Designing a nanobody against Chitinophagaceae dihydrofolate reductase

The target is dihydrofolate reductase from Chitinophagaceae: MNQDAAHLFPFRISAIVAATRGNVIGKDNVMPWHLPADLKYFKQTTWGKPLIMGRKTFESMGGKALPGRPHIVITRQMQWSAPDVEVVHNLSDAFRAAAKYQTSEVFVTGGADIFQQAWAYLQRIYLTRIHADIEGNRYFPHIDPHEWQLIREQYHEADEKNPYAMSFQVWERKR

The starting nanobody, numbered sequentially rather than by an antibody scheme: EVQLVESGGGLVQAGGSLRLSCVASGINISNSVLAWYRQPPGNERDWVATIMDDLIFYADSVKGRFTVSRDNAKNTLYLQMNSLEPEDTATYYCWDLKGKIWGQGTLVTVSS

Backbone model:
């Protein structure tokens, strides 16, 4: 009999993230790469499903909500707002806000602090592994292969618009 | 050490009600993420409800019929089950996320 619960919410909670070989996800509130193929994958994968992120991540992605999916932004700043964003002040309220959309899946999109807070609830990680060593100061947590199983992987070569090769991986938490 | 003890199960007619209790020791339920699960005879455990920071999430199959509450002074989590249906027949378990701990379960049988 499996010892772990299958899930805790009416939706799967997933992370979606791009990280270098060294698990770098950012530097000084920016992503230090430009990878249109990853952005396309991100938009397609999250279409129609709520996104949960910290304020700094929202701003680092251009400070505008992407069409076709709800944005739920966590901040300690009580007066902060943005167009087409639902503002909350802790993770549990973010999950409550996400539940209103009657969705099968909710995406946590960062930053590092929000990934850490959400870690125990994650059932799936959509990881774009950037095959590069890029300096940064924000990191994604280690994916322990005793706890997580790689279930899907697709390689994308570097090309004219994408200076680094990448792998689109999906990891699932082992039962 | 963390322990969870469920009680309150029994035989009830369809349309009836029961209240289940989960008494916790070794944790403080006010700071815990706790969940109710149920295991129908011969089947896998199914998620029923979760309490997190006084927010409660329900499976679609029980929404509107079941209510989770807690009594912090008694360190006890409750599941109030109303409008019971034969499909609710199961052993009910409570579960603690941090400790990864199940209780022993309490059997609910709903007769038609």

All structures and binding outcomes here come from computation, and none has been measured.

1. Q: In the binder's CDR2, Phe57 lies against target Phe9, Pro10, Phe95 and Arg96, while Leu97 in CDR3 meets target Leu8, Ala120 and Tyr121. What follows from Phe57 to Leu with Leu97 to Asn? A: Predicted affinity is higher, and this variant becomes the parent, the design on which further replacements are made. On the target, Leu57 touches Phe9, Pro10 and Ala99, and Asn97 keeps only Leu8. Binder Asp54 gains a salt bridge to target Arg96, while binder Lys100 loses one to target Asp4. Neither replacement can take the credit alone.

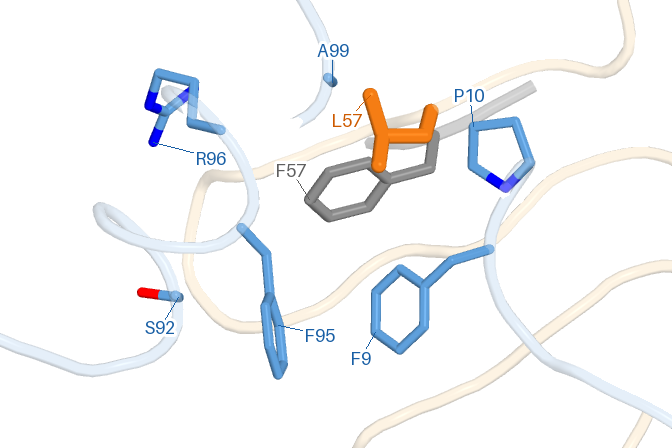
Phe57 to Leu, with the old side chain gray, the new one orange, and target residues including Phe9, Pro10 and Ala99 blue. Dashes in these pictures mark polar contacts in a single prediction; only those that persist from model to model count as bonds in the text.

2. Q: Binder Asp54, in CDR2, pairs with target Arg96 but sits near the like charge of target Asp93. How does Asp54 to Leu fare? A: It is predicted to diminish binding greatly, so the parent stays. Leu54 makes only a backbone hydrogen bond to Arg96. Putting a greasy side chain among charges probably costs more than relieving the repulsion saves.

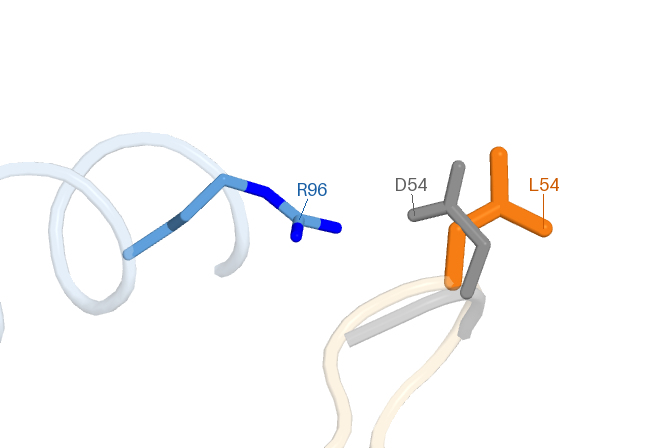
Asp54 to Leu beside target Arg96.

3. Q: Leu55 in the binder's CDR2 rests on target Ser92 and Arg96. What does Leu55 to Val do? A: It is predicted to boost binding and is carried forward. Val55 keeps both partners, and binder Asp54 adds a backbone hydrogen bond to Arg96. The shorter side chain may let the loop settle against the target helix.

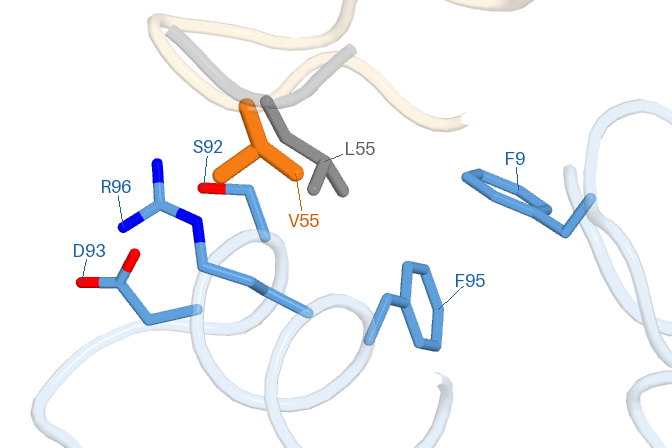
Leu55 to Val with target Ser92, Asp93 and Arg96.

4. Q: Binder Thr50, in CDR2, touches target Leu8 and Phe9 and hydrogen-bonds to the Leu8 backbone. What happens with Thr50 to Leu? A: Predicted affinity is far lower, and Thr50 stays. The variant cannot be placed reliably on the target, so its contacts are unknown. Leucine is bulkier and has no hydroxyl to offer the target backbone, and either difference could matter.

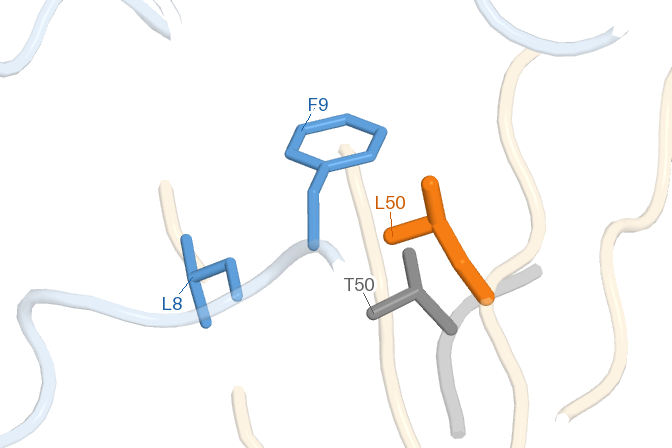
Thr50 to Leu beside target Leu8 and Phe9.

5. Q: Binder Ala35, in CDR1, grazes target Leu8, and binder Asp54 bonds to target Arg96. What comes of Ala35 to Met with Asp54 to Glu? A: The pair is predicted to diminish binding sharply and is dropped. No dependable model of the complex emerges. Both side chains grow, so crowding or a misplaced charge is plausible, but the two effects cannot be separated.

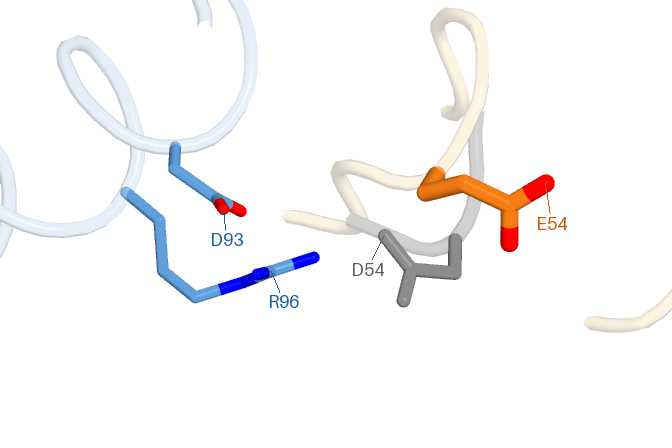
Asp54 to Glu with target Asp93 and Arg96.

6. Q: In CDR2, binder Asp53 hydrogen-bonds to target Ser92, and binder Leu57 contacts target Phe9, Pro10 and Ala99. How about Asp53 to Phe with Leu57 to Ile? A: Predicted affinity is much lower, and the parent is kept. Again the binding geometry is uncertain. Phenylalanine cannot make aspartate's side-chain hydrogen bond, though isoleucine's branching near the backbone could also contribute.

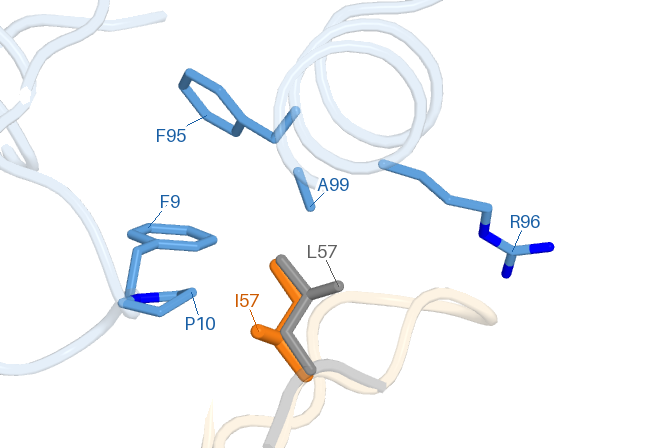
Leu57 to Ile near target Phe9, Pro10 and Ala99.

7. Q: Binder Asp54 forms its salt bridge with target Arg96, and binder Val55 leans on target Ser92 and Arg96. What is the effect of Asp54 to Ser with Val55 to Ile? A: The variant has lower predicted affinity and is set aside. Ile55 keeps the same partners, but Ser54 has no lasting contact, and binder Met52 and Leu57 lose target Leu91 and Ala99, respectively. Either replacement might loosen the loop's fit on the helix.

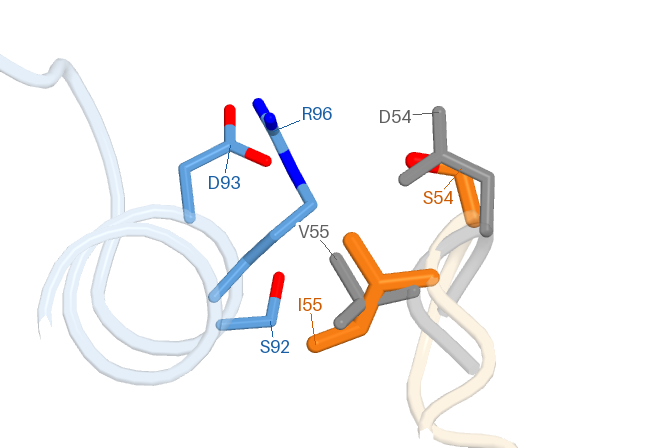
Asp54 to Ser and Val55 to Ile with target Ser92, Asp93 and Arg96.

8. Q: Binder Trp95, in CDR3, covers target Asp4 and Ala5, while binder Asp54 engages target Arg96. What if Asp54 to His accompanies Trp95 to His? A: Together they are predicted to diminish binding, and neither is kept. His54 trades the salt bridge for a hydrogen bond to target Asp93, and His95 only brushes target Ala5 and Leu8. Binder Tyr37 and Trp102 also lose contacts near the target's N-terminus, suggesting that the smaller ring supports this segment less well.

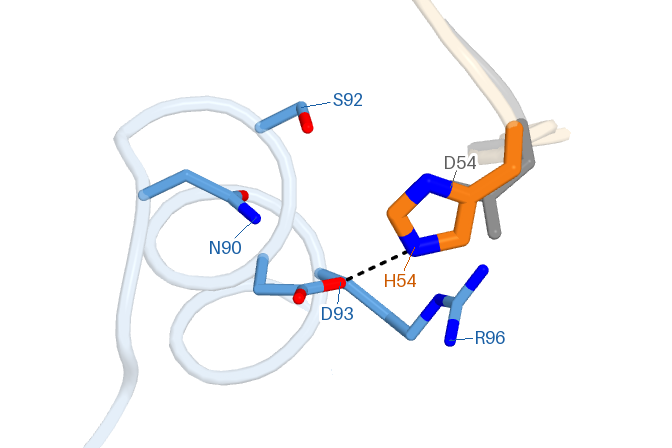
Asp54 to His near target Asp93 and Arg96.

9. Q: Binder Ile56, in CDR2, has no stable target contact, and its neighbor Leu57 touches target Phe9, Pro10 and Ala99. What results from Ile56 to Glu with Leu57 to Phe? A: Predicted affinity is higher, making this the new parent. Glu56 also lacks a steady partner, while Phe57 reaches target Phe9, Pro10, Phe95 and Arg96. Binder Asp54 loses its backbone hydrogen bond to Arg96. The ring may help by spanning the target's N-terminal loop and the helix, though this variant does not isolate it.

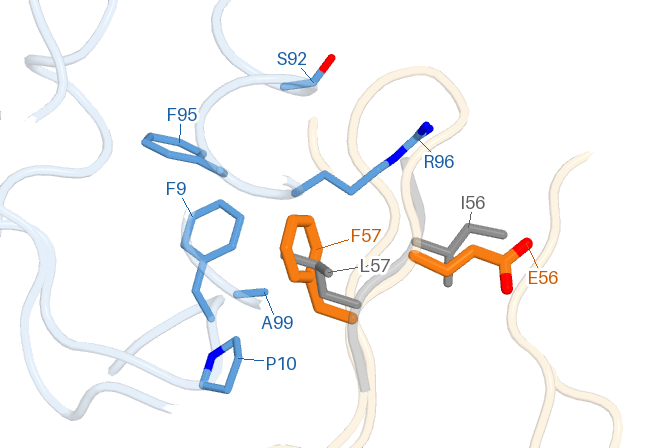
Ile56 to Glu and Leu57 to Phe with target Phe9, Pro10, Phe95 and Arg96.

10. Q: With binder Phe57 on those four target residues, what does Phe57 to Leu do alone? A: It is predicted to diminish binding, so Phe57 remains. Leu57 holds only target Phe9 and Pro10, although binder Asp54 regains its backbone hydrogen bond. The ring's reach to the helix appears valuable, which suggests that the first variant owed its gain to Asn97, albeit in a different parent.

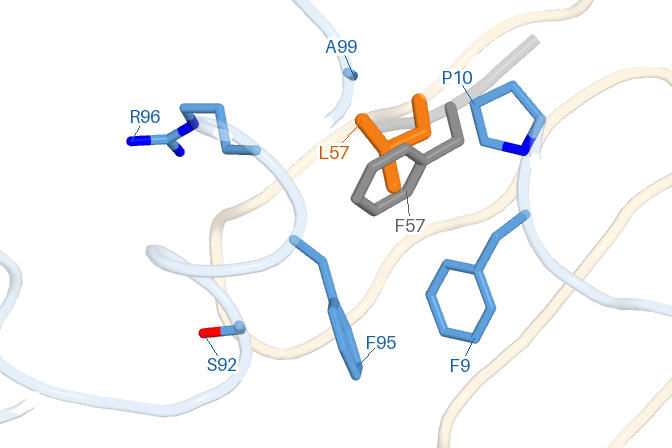
Phe57 to Leu with target Phe9, Pro10, Phe95 and Arg96.

11. Q: Binder Val55 sits against target Ser92 and Arg96. How does Val55 to Leu fare in this parent? A: Predicted affinity is lower, and valine is retained. Leu55 touches the same residues, but binder Met52 loses target Leu91. As in variant 3, the compact side chain seems to let its neighbors fit better.

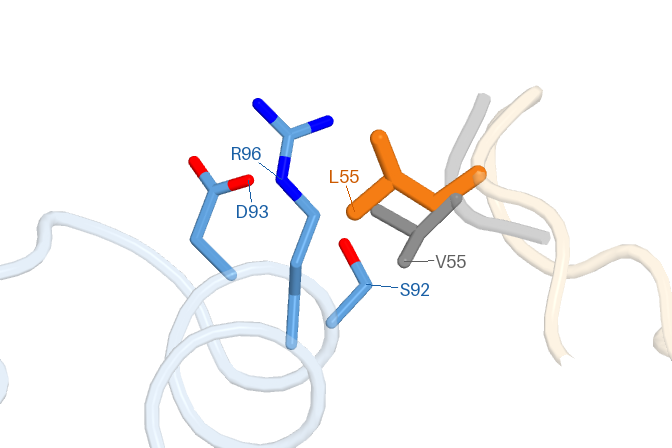
Val55 to Leu beside target Ser92, Asp93 and Arg96.

12. Q: Binder Val33, in CDR1, contacts target Tyr121, and binder Phe57 spans target Phe9, Pro10, Phe95 and Arg96. What follows from Val33 to Pro with Phe57 to Tyr? A: This pair is predicted to diminish binding greatly and is discarded. The nanobody shifts: Pro33 meets target Leu8, Tyr57 exchanges target Pro10 for Ser92, and binder Trp47 stops resting on target His7 and Leu8. Proline's backbone constraint or tyrosine's added hydroxyl could be responsible.

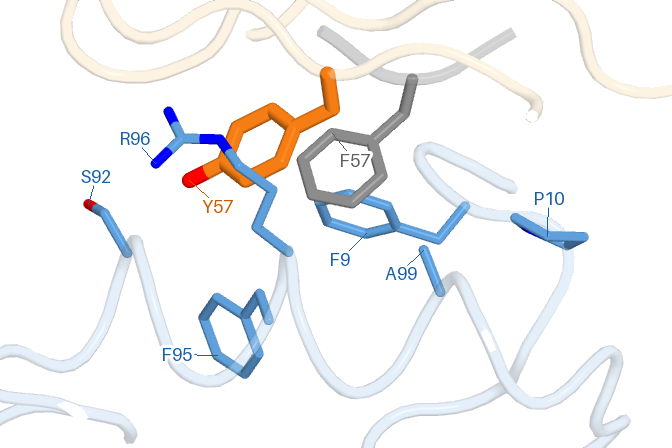
Phe57 to Tyr near target Phe9, Ser92, Phe95 and Arg96.

13. Q: Binder Met52, in CDR2, nestles among target Phe9, Leu91, Ser92, Phe95 and Tyr121, while Lys100 in CDR3 skims target Asp4 and Ala120. What about Met52 to Leu with Lys100 to Glu? A: Predicted affinity is far lower, and the parent stands. Leu52 misses Leu91 and Tyr121, Glu100 makes no steady contact, and binder Trp47 loses its hydrogen bond to target Leu8. Leucine may lack methionine's flexible reach, and glutamate may be repelled by Asp4.

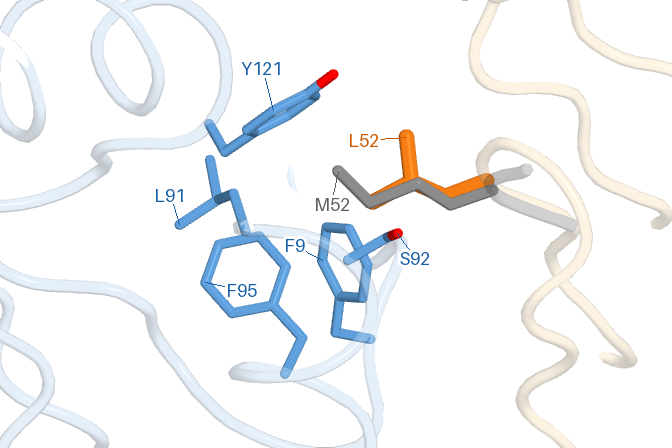
Met52 to Leu among target Phe9, Leu91, Ser92, Phe95 and Tyr121.

14. Q: Binder Phe57 touches target Phe9, Pro10, Phe95 and Arg96, and its CDR2 neighbor Tyr58 just reaches Pro10. What happens with Phe57 to Trp and Tyr58 to Gly? A: They are predicted to diminish binding severely and are not adopted. Trp57 keeps all four partners and Gly58 has none, so the contacts explain little. Glycine may make the backbone too flexible, or the larger ring may fit with strain.

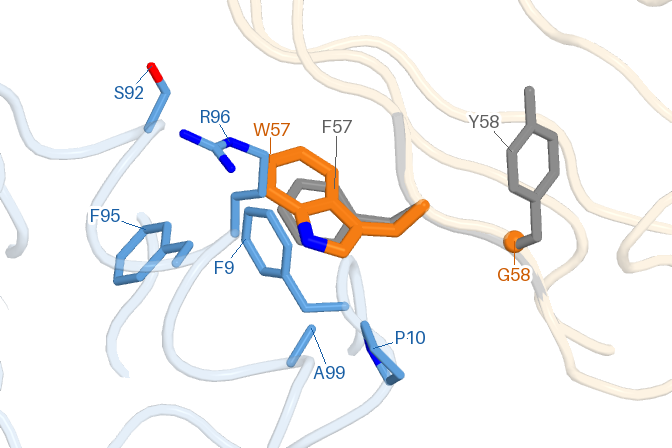
Phe57 to Trp and Tyr58 to Gly with target Phe9, Pro10, Phe95 and Arg96.

15. Q: In this parent, binder Asp54 makes only glancing contact with target Arg96. What does Asp54 to Asn do? A: Predicted affinity is about the same, and the parent keeps Asp54. Asn54 touches Arg96 just as lightly. The charge seems dispensable here when size and polarity are preserved.

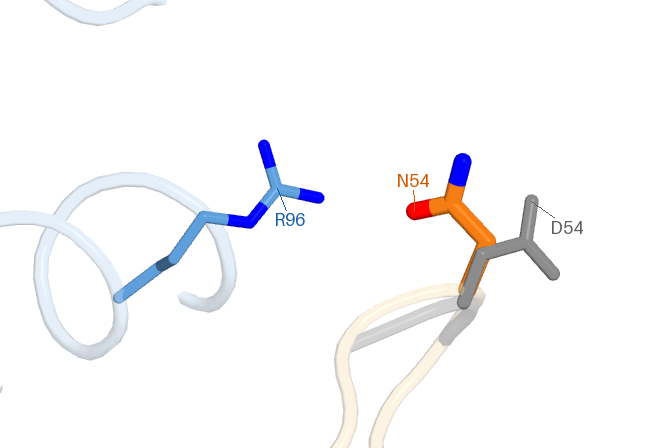
Asp54 to Asn beside target Arg96.

16. Q: Binder Asp53 hydrogen-bonds to target Ser92, and binder Asp54 grazes target Arg96. What comes of Asp53 to Thr with Asp54 to Arg? A: Predicted affinity is much lower, so the parent is unchanged. Thr53 has no stable contact, and Arg54 only brushes target Asn90, Ser92 and Arg96. The lost hydrogen bond and a long positive side chain near Arg96 are both plausible causes.

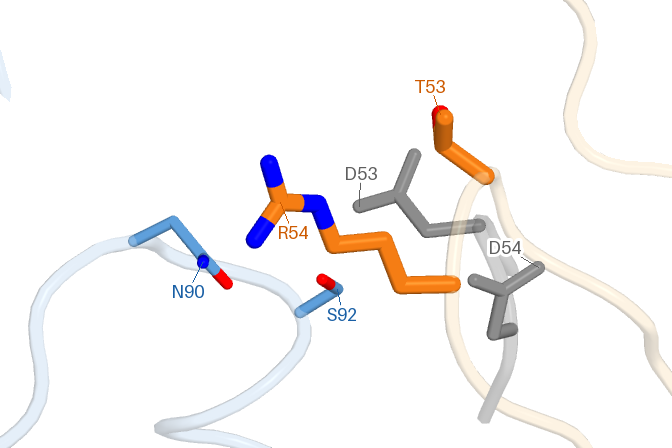
Asp53 to Thr and Asp54 to Arg with target Asn90 and Ser92.

The best design overall is variant 9, which differs from the start by Leu55 to Val, Ile56 to Glu and Leu97 to Asn: EVQLVESGGGLVQAGGSLRLSCVASGINISNSVLAWYRQPPGNERDWVATIMDDVEFYADSVKGRFTVSRDNAKNTLYLQMNSLEPEDTATYYCWDNKGKIWGQGTLVTVSS

Its predicted affinity is far higher than the starting nanobody's, and its interface is modelled with confidence.

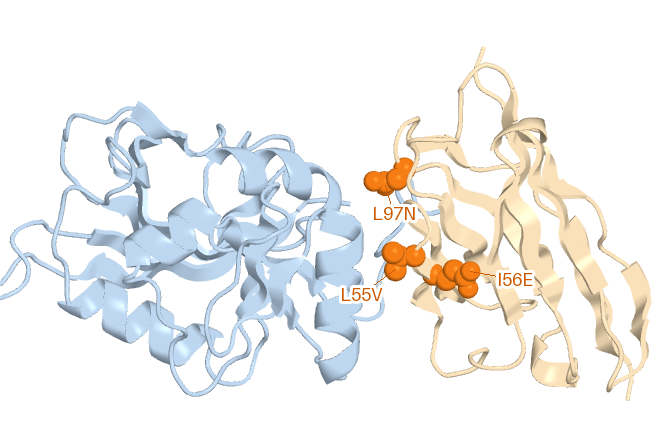
The final complex, with the target pale blue, the binder pale orange and the side chains that differ from the start as orange spheres.

The predictions favor a binder that holds both the target's N-terminal loop and its helix around Ser92 to Arg96. Along the loop, binder Tyr37, Trp47 and Thr50 hydrogen-bond to the target backbone, while binder Trp95 and Trp102 supply broad aromatic surfaces and binder Asn97 suffices beside target Leu8. Against the helix, the favored CDR2 has flexible Met52, hydrogen-bonding Asp53, polar Asp or Asn at 54, compact Val55 and aromatic Phe57. Binder Glu56 is carried along with no established role.

The predictions argue against leucine at binder positions 50, 54, 55 and 57, each tested alone. They also disfavor variants that replace Met52, Asp53 or Trp95, enlarge Ala35, or put proline at 33 or glycine at 58, though those warnings rest on paired replacements and are less certain.